# Reading the Interface of an Antibody Against a Cation Transporter

Our target is a cation transporter from Desulfosporosinus; the chain used here may be only one domain of it.

Target sequence: MTLIANLYDYLIKIHIVHSIPGRLRLAIPAMKEIPKAWQVDSLAVTELIEAIPGVKAASYNYLTGSALITYDAARLDEKQIITYLKKMLRIVASHRTQLAKTKVEELDEAVYKMREIIKFEMSL

The binder is an antibody Fv, a heavy-chain variable domain paired with a light-chain one.

Starting design: VH: EVQLQESGPSLVKPSQTLSLTCSVTGVSIDGYLWNWIRKFPGNKFEYMGYILTKDFTKYNPSLKSRISFTRDTSKNQFYLKLNSVTTEDTATYYCAILSDDIWGAGTTVTVSS VL: DVVMTQSPVSLPVSLGDQASISCRSSQSLQDSNGNTFLHWFLQKPGQSPKLLIYKVSNRASGVPDRFSGSGSGTDFTFKISRVEAEDLGVYFCFQANDGHITFGGGTKLEIK

This is the structural model for those sequences.
Amino acid sequence: MTLIANLYDYLIKIHIVHSIPGRLRLAIPAMKEIPKAWQVDSLAVTELIEAIPGVKAASYNYLTGSALITYDAARLDEKQIITYLKKMLRIVASHRTQLAKTKVEELDEAVYKMREIIKFEMSL
Amino acid sequence: EVQLQESGPSLVKPSQTLSLTCSVTGVSIDGYLWNWIRKFPGNKFEYMGYILTKDFTKYNPSLKSRISFTRDTSKNQFYLKLNSVTTEDTATYYCAILSDDIWGAGTTVTVSS
Amino acid sequence: DVVMTQSPVSLPVSLGDQASISCRSSQSLQDSNGNTFLHWFLQKPGQSPKLLIYKVSNRASGVPDRFSGSGSGTDFTFKISRVEAEDLGVYFCFQANDGHITFGGGTKLEIK
């Protein structure tokens, strides 16, 4: 089993820290271990999460390994949000061989490409 | 206006490699996700997969050992290669931007000895 | 794989009749958020496919009101309220969930 296959398993571990209708805080411990040069701070990532029907806003913080999602509780619940996020991560993992070849200076371009692939596969 | 046109051989022998070209006018191939679809005799469609620019690809699992997609940005073209063809690969082949409902005219390929 | 089954295979109608085409999937097409990525297209003789209905019931741009779609879960219906001569061709359903696209076997609309 390769290190890259193990990284997929670690990246999909998402813990609920706090949840009330309309507000969901998640812990993603693997985010704290991403080297600073690889920490994507991209509108493309935020746009993907906000494209989930019913999501109002999303933010994430690599230092704390956390994400905050606000949403329309009449349309969406916490299970559905986590299901969407896990599906996005599974799509990323299906391209892990190509992503493993990505150099740090190519990372922003790879994020934009992954956004287009995720949008297509999830029909967003 | 965006136009897509498939080209390649109309007849291929069994065990050979089928090579098809999708030529694109009206837009750069950068920035679109390109699909290949084929239609068998009897009106049966099969999705073959996609290529995004810079060789990010996904293939129908039923074809993954035999199929590859490539592109050439300087010619504004995408390519399909299908190895080890049989008579069951006889079909009309289309390239498409499915999200925009833009299809090529299709090219018919017969696999026969 | 999600298997899409269309019926009938052939549908002869007179001009002005209503036409109805069924599409059934081997599993529910509704995702966890209520979206259903079930679509209909027409291929006229000698032409490229043309999208008619997307996401069960939404008409694509330029598609006349006489075309409609309905259904949920595993059972979907496409209707033409009054068949016109230019409607001749083969109608297909397809699903696009998870980027894995599968197609129905088609329904040939024949005008008598």
């Amino acid at each position: 089993m390769t290190l890259i296959a193990n990284l997929y398993d670690y990246l999909i571990k998402i813990h609920i820290v706090h949840s009330i209708p309309g507000r969901l805080r998640l812990a993603i411990p693997a985010m704290k271990e991403i080297p600073k040069a690889w920490q994507v701070d991209s509108l493309a990532v935020t746009e993907l999460i906000e494209a989930i029907p019913g999501v109002k806003a999303a933010s994430y913080n690599y230092l704390t390994g956390s994400a905050l999602i606000t949403y329309d509780a009449a349309r969406l619940d916490e299970k559905q949000i986590i299901t969407y996020l896990k599906k996005m991560l599974r799509i990323v993992a299906s391209h892990r061989t190509q992503l493993a070849k990505t150099k740090v200076e190519e990372l922003d371009e790879a994020v934009y490409k992954m956004r287009e692939i995720i949008k297509f596969e999830m029909s967003l | 206006e965006v136009q897509l046109q498939e080209s390649g051989p109309s007849l291929v022998k069994p065990s050979q490699t089928l090579s098809l070209t999708c030529s694109v006018t009206g837009v750069s191939i950068d920035g679109y996700l390109w699909n290949w679809i084929r239609k068998f005799p009897g009106n049966k469609f099969e999705y073959m997969g996609y290529i995004l620019t810079k060789d990010f690809t996904k293939y129908n699992p039923s074809l993954k050992s035999r199929i590859s997609f490539t592109r050439d940005t300087s010619k504004n073209q995408f390519y399909l290669k299908l190895n080890s063809v049989t008579t069951e690969d006889t079909a009309t082949y289309y390239c498409a931007i499915l999200s925009d409902d833009i299809w090529g005219a299709g090219t018919t390929v017969t696999v026969s000895s | 794989d999600v298997v899409m089954t269309q019926s009938p295979v052939s549908l002869p109608v007179s001009l002005g009749d209503q036409a109805s085409i069924s599409c059934r999937s081997s599993q529910s097409l509704q995702d966890s958020n209520g979206n259903t990525f079930l679509h209909w297209f027409l291929q006229k003789p000698g032409q490229s496919p043309k999208l008619l209905i997307y996401k069960v019931s939404n008409r694509a741009s330029g598609v006349p009101d006489r075309f409609s779609g309905s259904g949920s879960g595993t059972d979907f219906t496409f209707k033409i309220s009054r068949v016109e001569a230019e409607d001749l061709g083969v109608y297909f359903c397809f699903q696009a969930n998870d980027g894995h696209i599968t197609f129905g076997g088609g329904t040939k609309l024949e005008i008598k």

I'll write H: for the heavy chain and L: for the light chain; a residue without a prefix belongs to the target. Numbers simply run along each chain, so they are not a standard antibody scheme.

The site is mostly helical, running from Lys79 to Leu124. It mixes greasy side chains, such as Leu99, Ile117 and Phe120, with lysines and glutamates. A binder here must deal with both oil and charge. The starting design could not be placed on the target with any confidence, so we began without a trustworthy list of contacts.

Everything that follows, structures and outcomes alike, was computed, and none of it was measured at the bench.

## The CDR-H2 and CDR-L1 loops

The first variant carried H:Leu52Trp/H:Phe56Leu in CDR-H2 and L:Ser32Gln/L:Asn33Ile in CDR-L1. It was predicted to bind more weakly than the starting design, which stayed as the working design. Chemically, one greasy residue became bulkier, an aromatic ring was lost, a small polar residue grew, and an amide gave way to a hydrocarbon. Neither design had a dependable pose, so the contacts cannot tell us which of these mattered.

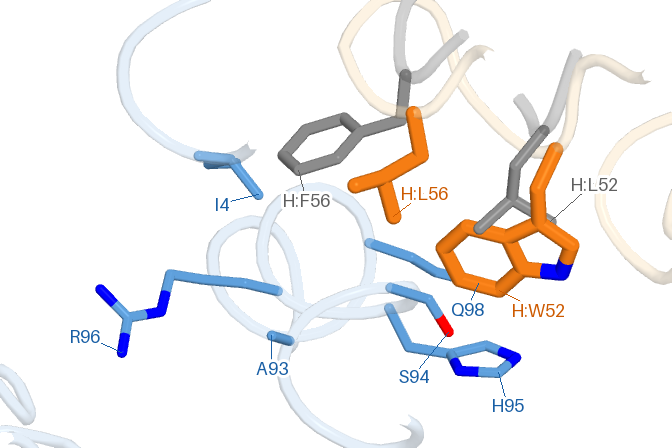
Close-up of H:Phe56Leu and H:Leu52Trp near target residues Ile4, Ala93, Ser94, His95, Arg96 and Gln98, with the old binder laid onto the new pose; the old side chains are gray, the new ones orange and the target's residues blue. Throughout, dashed lines are the polar contacts of just the one model drawn; a bond that most other predictions lack is treated as absent in the text.

Next came H:Lys54Tyr/H:Phe56Thr, again in CDR-H2, with L:Asn33Arg in CDR-L1 and L:Asp98Gly in CDR-L3. Together these substitutions were predicted to impair binding, and none was kept. Two charges disappeared, one appeared, and position 56 again lost its ring. With no reliable placement before or after, the blame cannot be divided.

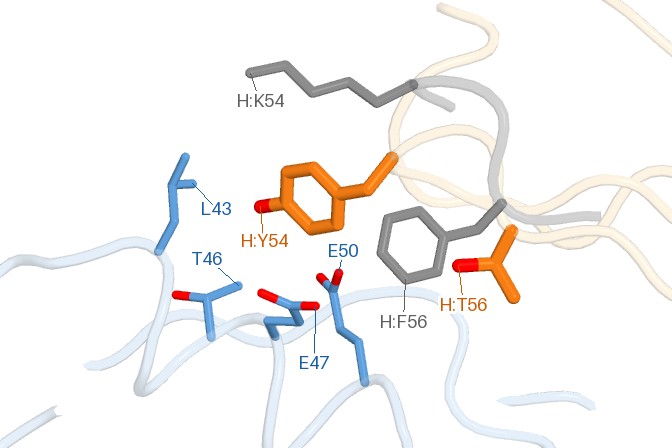
Close-up of H:Phe56Thr and H:Lys54Tyr near target residues Leu43, Thr46, Glu47 and Glu50, with the old binder laid onto the new pose.

A single substitution is easier to read. H:Phe56Gln, in CDR-H2, was predicted to bind more weakly than the working design, so the phenylalanine remained. Glutamine is polar and has no aromatic ring, and that loss may be what hurt. The inference rests on the side chains alone, since the contacts were still unresolved.

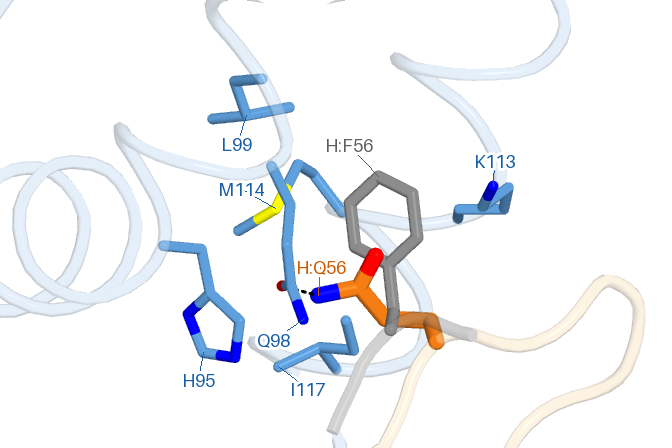
Close-up of H:Phe56Gln near target residues His95, Gln98, Leu99, Lys113, Met114 and Ile117.

On the light chain, L:Ser32Arg stood alone in CDR-L1. The model expected weaker binding, and the serine stayed. Arginine is much larger than serine and carries a positive charge; its bulk may not have suited this position. No firm contact was available to test that idea.

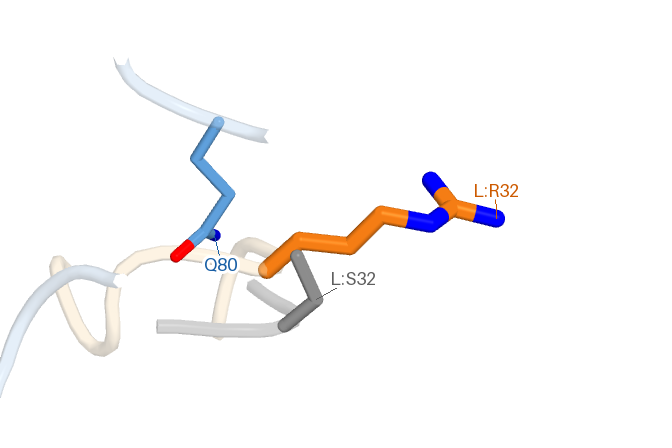
Close-up of L:Ser32Arg near target residue Gln80, with the old binder laid onto the new pose.

Then three substitutions arrived at once: H:Leu33Phe in CDR-H1, H:Leu52Asp in CDR-H2 and L:Ser32Lys in CDR-L1. This variant, too, was predicted to bind more weakly, and the working design was unchanged. Exchanging leucine for aspartate puts a charge where there was a greasy side chain, a plausible cost. The larger residues at the other two positions could equally have contributed, and the uncertain poses do not separate them.

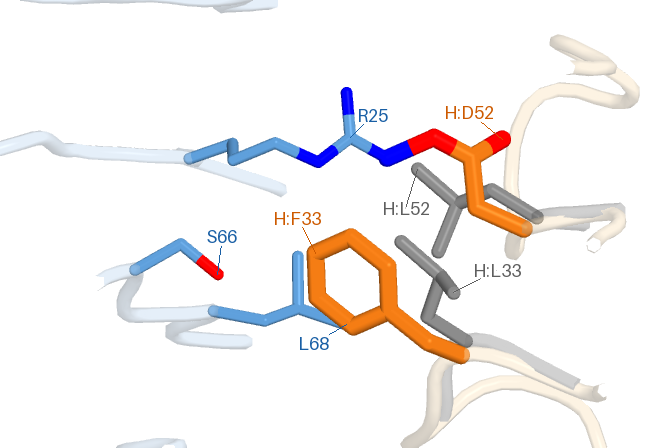
Close-up of H:Leu33Phe and H:Leu52Asp near target residues Arg25, Ser66 and Leu68, with the old binder laid onto the new pose.

Staying in CDR-L1, L:Phe37Asp replaced an aromatic ring with a short, negatively charged side chain. Predicted binding was impaired, and Phe37 was retained. The new charge may have been unwelcome, but without a settled pose that is only a guess.

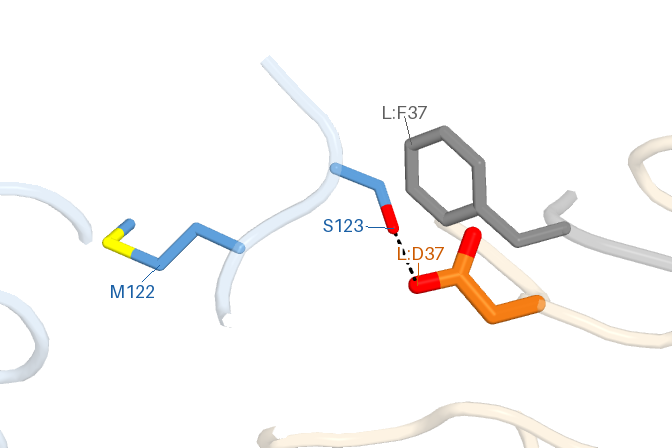
Close-up of L:Phe37Asp near target residues Met122 and Ser123.

## Along CDR-H2

H:Thr53Ser is about as small as a substitution gets: the hydroxyl stays and one methyl group goes. It was predicted to bind far more tightly, and it became the new working design. Threonine's contacts had been unresolved; now there was a usable pose, in which H:Ser53 made a hydrogen bond to Lys113 and packed against it. The smaller side chain may have fitted better there. Even so, one methyl group does not obviously account for so large a change, and the contacts leave that open.

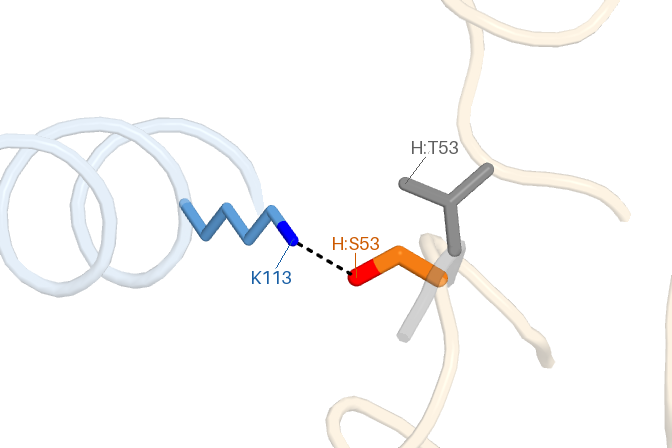
Close-up of H:Thr53Ser near target residue Lys113.

Two positions along the same loop, H:Asp55Gly was predicted to diminish binding greatly, so the aspartate was kept. H:Asp55 had only grazed Gln98, and glycine made no steady contact at all. The larger changes were elsewhere. The pose shifted, and three neighbors lost their partners: H:Tyr50 had packed on Ile117, H:Leu52 on Glu116, and H:Ser53 had bonded to Lys113. Removing a charged side chain may have unsettled the loop, since the direct contact with Gln98 looks too slight to explain the result.

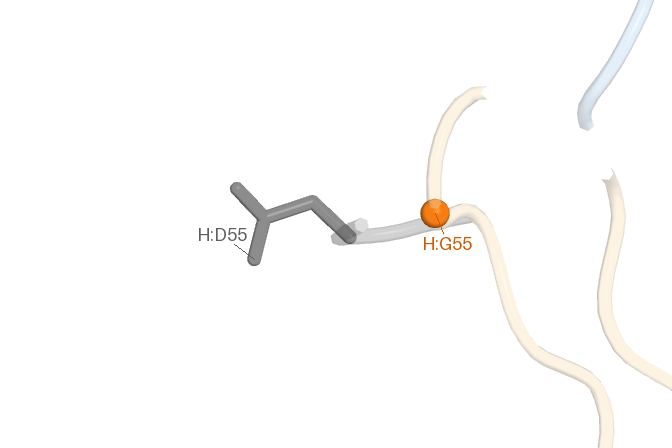
Close-up of H:Asp55Gly with the old binder laid onto the new pose; no target residue is close enough to be drawn.

## CDR-H1 and the light-chain loops

The following variant combined H:Tyr32Arg/H:Leu33Ile in CDR-H1, H:Lys54Glu in CDR-H2 and L:Ala96Gly in CDR-L3. It was predicted to bind more tightly, and all four substitutions were carried forward. H:Ile33 kept leucine's packing on Ile117 and Phe120, as its similar size and greasiness would suggest. H:Arg32 and H:Glu54 made no steady contact, while L:Gly96 came only lightly against Glu121 and Leu124.

Unchanged residues gained more. L:Ser32 formed a hydrogen bond to Thr83, L:His39 formed one to the backbone of Leu124, and L:Ile101 packed on Leu124. H:Leu52 lost its packing on Glu116. The improvement belongs to the set, and we cannot assign it to any one member.

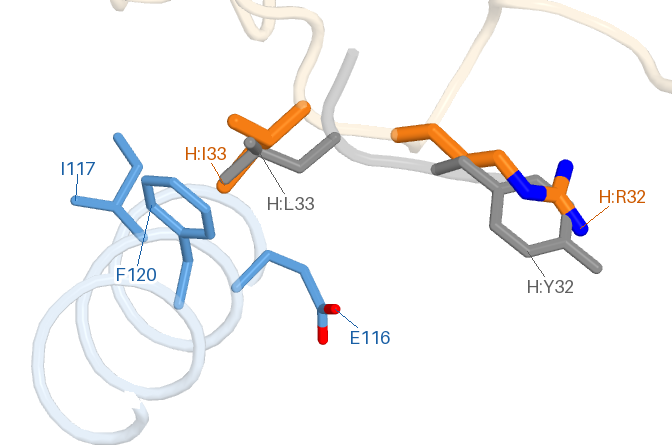
Close-up of H:Leu33Ile and H:Tyr32Arg near target residues Glu116, Ile117 and Phe120.

From that design, H:Ile33Leu/H:Trp34Ser changed CDR-H1 and L:Phe37Ser changed CDR-L1. Binding was predicted to improve again, and this variant became the working design. With leucine back at position 33, packing on Ile117 and Phe120 continued and now reached Glu116. H:Trp34 had made no steady contact, nor did its serine replacement. L:Phe37 had packed on Leu124; L:Ser37 instead made a hydrogen bond to that residue's backbone, a trade that suits a small polar side chain.

Elsewhere, H:Lys58 gained a hydrogen bond to Ser94, and L:Asp31 packed on Lys87 and formed a salt bridge with it. L:His39 gave up its hydrogen bond to Leu124. Again, the three substitutions share the credit.

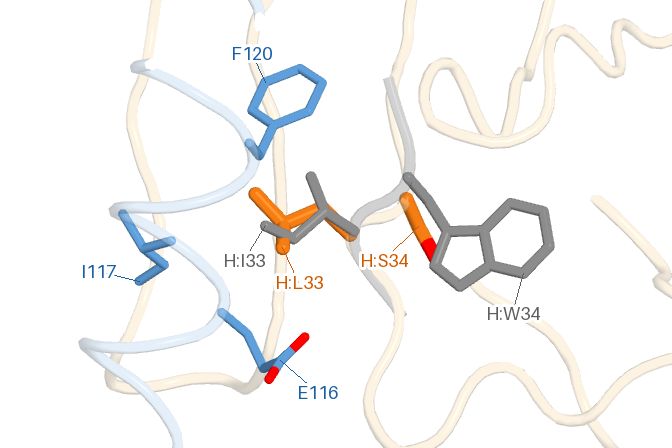
Close-up of H:Ile33Leu and H:Trp34Ser near target residues Glu116, Ile117 and Phe120.

Attention now moved to the light chain, with L:Asp31Trp/L:Asn33Glu in CDR-L1 and L:Lys55Leu in CDR-L2. The combination was predicted to bind more weakly and was set aside. L:Asp31 had held Lys87 through opposite charge; tryptophan cannot do that, and packed on Pro53, Met122 and Ser123 instead. L:Asn33 had bonded to the backbone of Gln80 and packed on Gln80 and Thr83, whereas glutamate found no steady partner. L:Lys55 had bonded to the backbone of Met122 and packed on Ser123; leucine packed on Lys119 and Phe120. The whole pose differed, so the lost salt bridge is a likely contributor, not a proven cause.

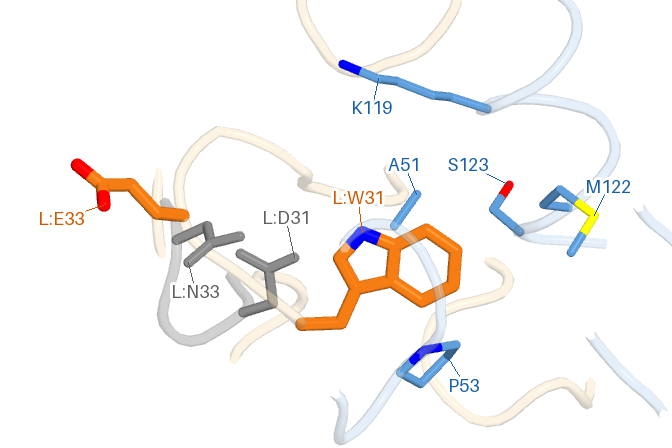
Close-up of L:Asp31Trp and L:Asn33Glu near target residues Ala51, Pro53, Lys119, Met122 and Ser123, with the old binder laid onto the new pose.

## Across both chains

One variant joined H:Leu33Phe in CDR-H1 and H:Leu98Gly in CDR-H3 to L:Gly99His/L:Ile101Val in CDR-L3. Predicted binding was greatly diminished, and the working design stood. Before the change, H:Leu33 packed on Glu116, Ile117 and Phe120, H:Leu98 packed on Phe120, and L:Ile101 packed on Leu124. L:Gly99 only skimmed Glu121 and Leu124. Afterward the model had no dependable placement. Glycine has no side chain with which to replace leucine's greasy contact, which may be part of the loss.

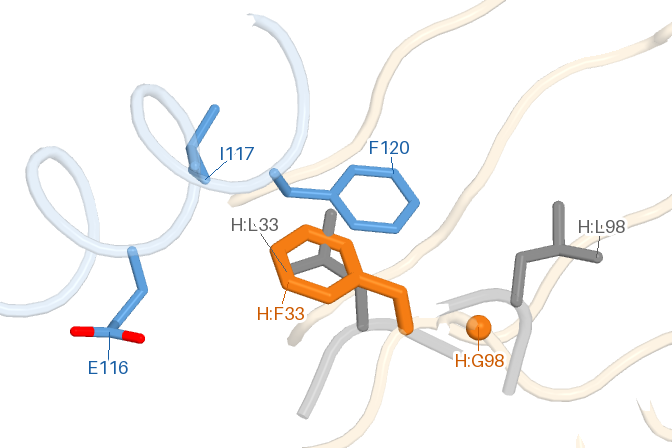
Close-up of H:Leu33Phe and H:Leu98Gly near target residues Glu116, Ile117 and Phe120.

Another variant paired H:Phe56Ser in CDR-H2 and H:Leu98Gln in CDR-H3 with L:Asn33Ile in CDR-L1 and L:Asp98Val in CDR-L3. It was predicted to bind far more weakly, and nothing was carried forward. H:Phe56 had packed broadly, against Leu99, Ala110, Lys113, Met114 and Ile117. Serine is too small and polar to replace that ring, a reasonable partial explanation. H:Leu98 had covered Phe120, L:Asn33 had engaged Gln80 and Thr83, and L:Asp98 had lightly met Arg90 and Glu121. Confidence in the pose was lost, so the four effects remain tangled.

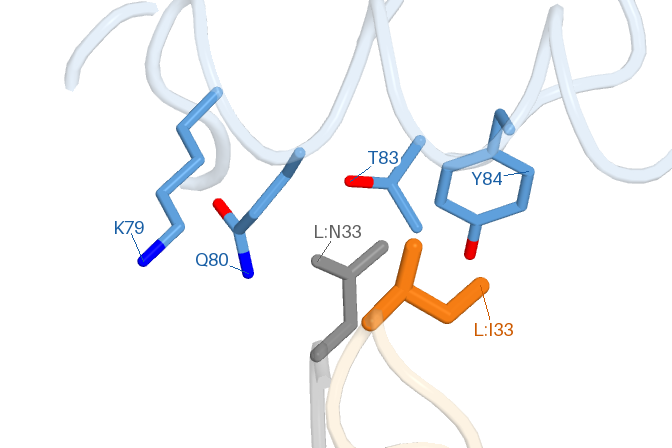
Close-up of L:Asn33Ile near target residues Lys79, Gln80, Thr83 and Tyr84.

H:Lys58Asn in CDR-H2 was tried with L:Asp31Glu/L:Asn33Thr in CDR-L1 and L:Gly96Ser in CDR-L3. The prediction was a large drop in binding, and the working design was kept. H:Lys58 had bonded to Ser94 and formed a salt bridge with Glu121; neutral asparagine cannot supply that charge. L:Glu31 did keep the negative charge that had faced Lys87, so loss of charge there cannot be the explanation. L:Asn33 had its contacts with Gln80 and Thr83 to lose, while L:Gly96 had merely brushed Leu124. No trustworthy new contacts emerged to rank these changes.

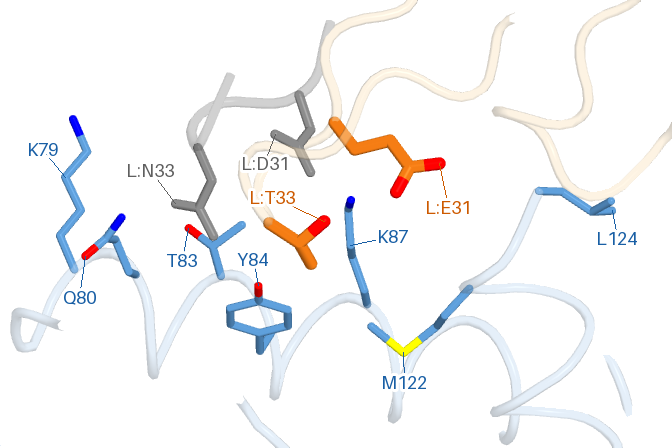
Close-up of L:Asn33Thr and L:Asp31Glu near target residues Lys79, Gln80, Thr83, Tyr84, Lys87, Met122 and Leu124, with the variant laid onto the earlier design's pose.

Finally, H:Tyr50Leu/H:Asp55Thr in CDR-H2 met L:Asn33Asp/L:Ser37Phe in CDR-L1. This variant was predicted to impair binding severely, and it was not adopted. H:Tyr50 had made hydrogen bonds to His95 and Glu121 while packing on both, and on Ile117 and Phe120. Leucine is greasy but lacks the hydroxyl and the ring, so it could not fill both roles. H:Asp55 had only a slight contact with Gln98, L:Asn33 had engaged Gln80 and Thr83, and L:Ser37 had bonded to the backbone of Leu124. The pose was again unreliable, and the individual costs cannot be separated.

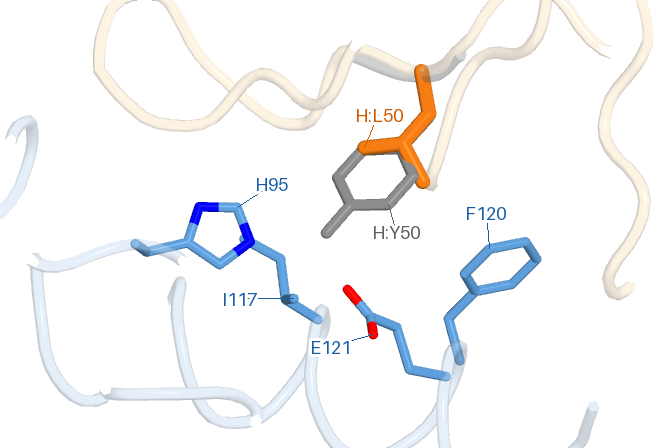
Close-up of H:Tyr50Leu near target residues His95, Ile117, Phe120 and Glu121, with the variant laid onto the earlier design's pose.

The overall best was therefore the variant with H:Ile33Leu/H:Trp34Ser/L:Phe37Ser, built on the earlier gains. It was predicted to bind far more tightly than the starting design, though its modelled interface earned only moderate confidence.

Final design: VH: EVQLQESGPSLVKPSQTLSLTCSVTGVSIDGRLSNWIRKFPGNKFEYMGYILSEDFTKYNPSLKSRISFTRDTSKNQFYLKLNSVTTEDTATYYCAILSDDIWGAGTTVTVSS VL: DVVMTQSPVSLPVSLGDQASISCRSSQSLQDSNGNTSLHWFLQKPGQSPKLLIYKVSNRASGVPDRFSGSGSGTDFTFKISRVEAEDLGVYFCFQGNDGHITFGGGTKLEIK

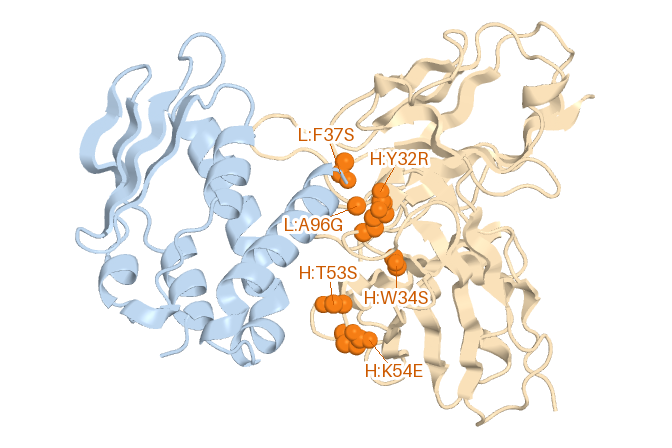
The whole final complex, with the target in pale blue, the binder in pale orange, and the side chains that differ from the start shown as orange spheres.

## What this target wants from a binder

The predictions favor a greasy heavy-chain center with polar contacts around it. H:Leu33, H:Leu52, H:Phe56 and H:Leu98 cover the patch around Ile117 and Phe120. Keep an aromatic ring at H:56: leucine, threonine, glutamine and serine all accompanied weaker predictions, although only glutamine was tested alone. At H:33, leucine and isoleucine both appeared in improved designs, while phenylalanine appeared only in weaker ones.

H:Tyr50 appears valuable for combining an aromatic surface with hydrogen bonding. H:Lys58 offers a positive charge to Glu121, and L:Asp31 a negative one to Lys87. The predictions favor keeping all three, but their replacements were tested only in groups. Glutamate at L:31 also failed to preserve predicted binding in its group, so matching the charge may not be enough.

Small polar residues look best at H:53, L:32 and L:37. Serine at H:53 has the clearest support, from a large predicted gain on its own. At L:32, avoid long side chains: arginine was predicted to be weaker alone, and glutamine and lysine in company. At L:37, avoid aspartate; serine's advantage over phenylalanine is less certain, because other substitutions came with it.

Keep L:Asn33 for its contacts with Gln80 and Thr83. Every replacement tried there fell in a weaker variant, though never alone. Keep H:Asp55 as well: its direct contact is slight, yet glycine alone brought a large predicted loss. A residue can matter to the modelled pose without touching much of the target itself.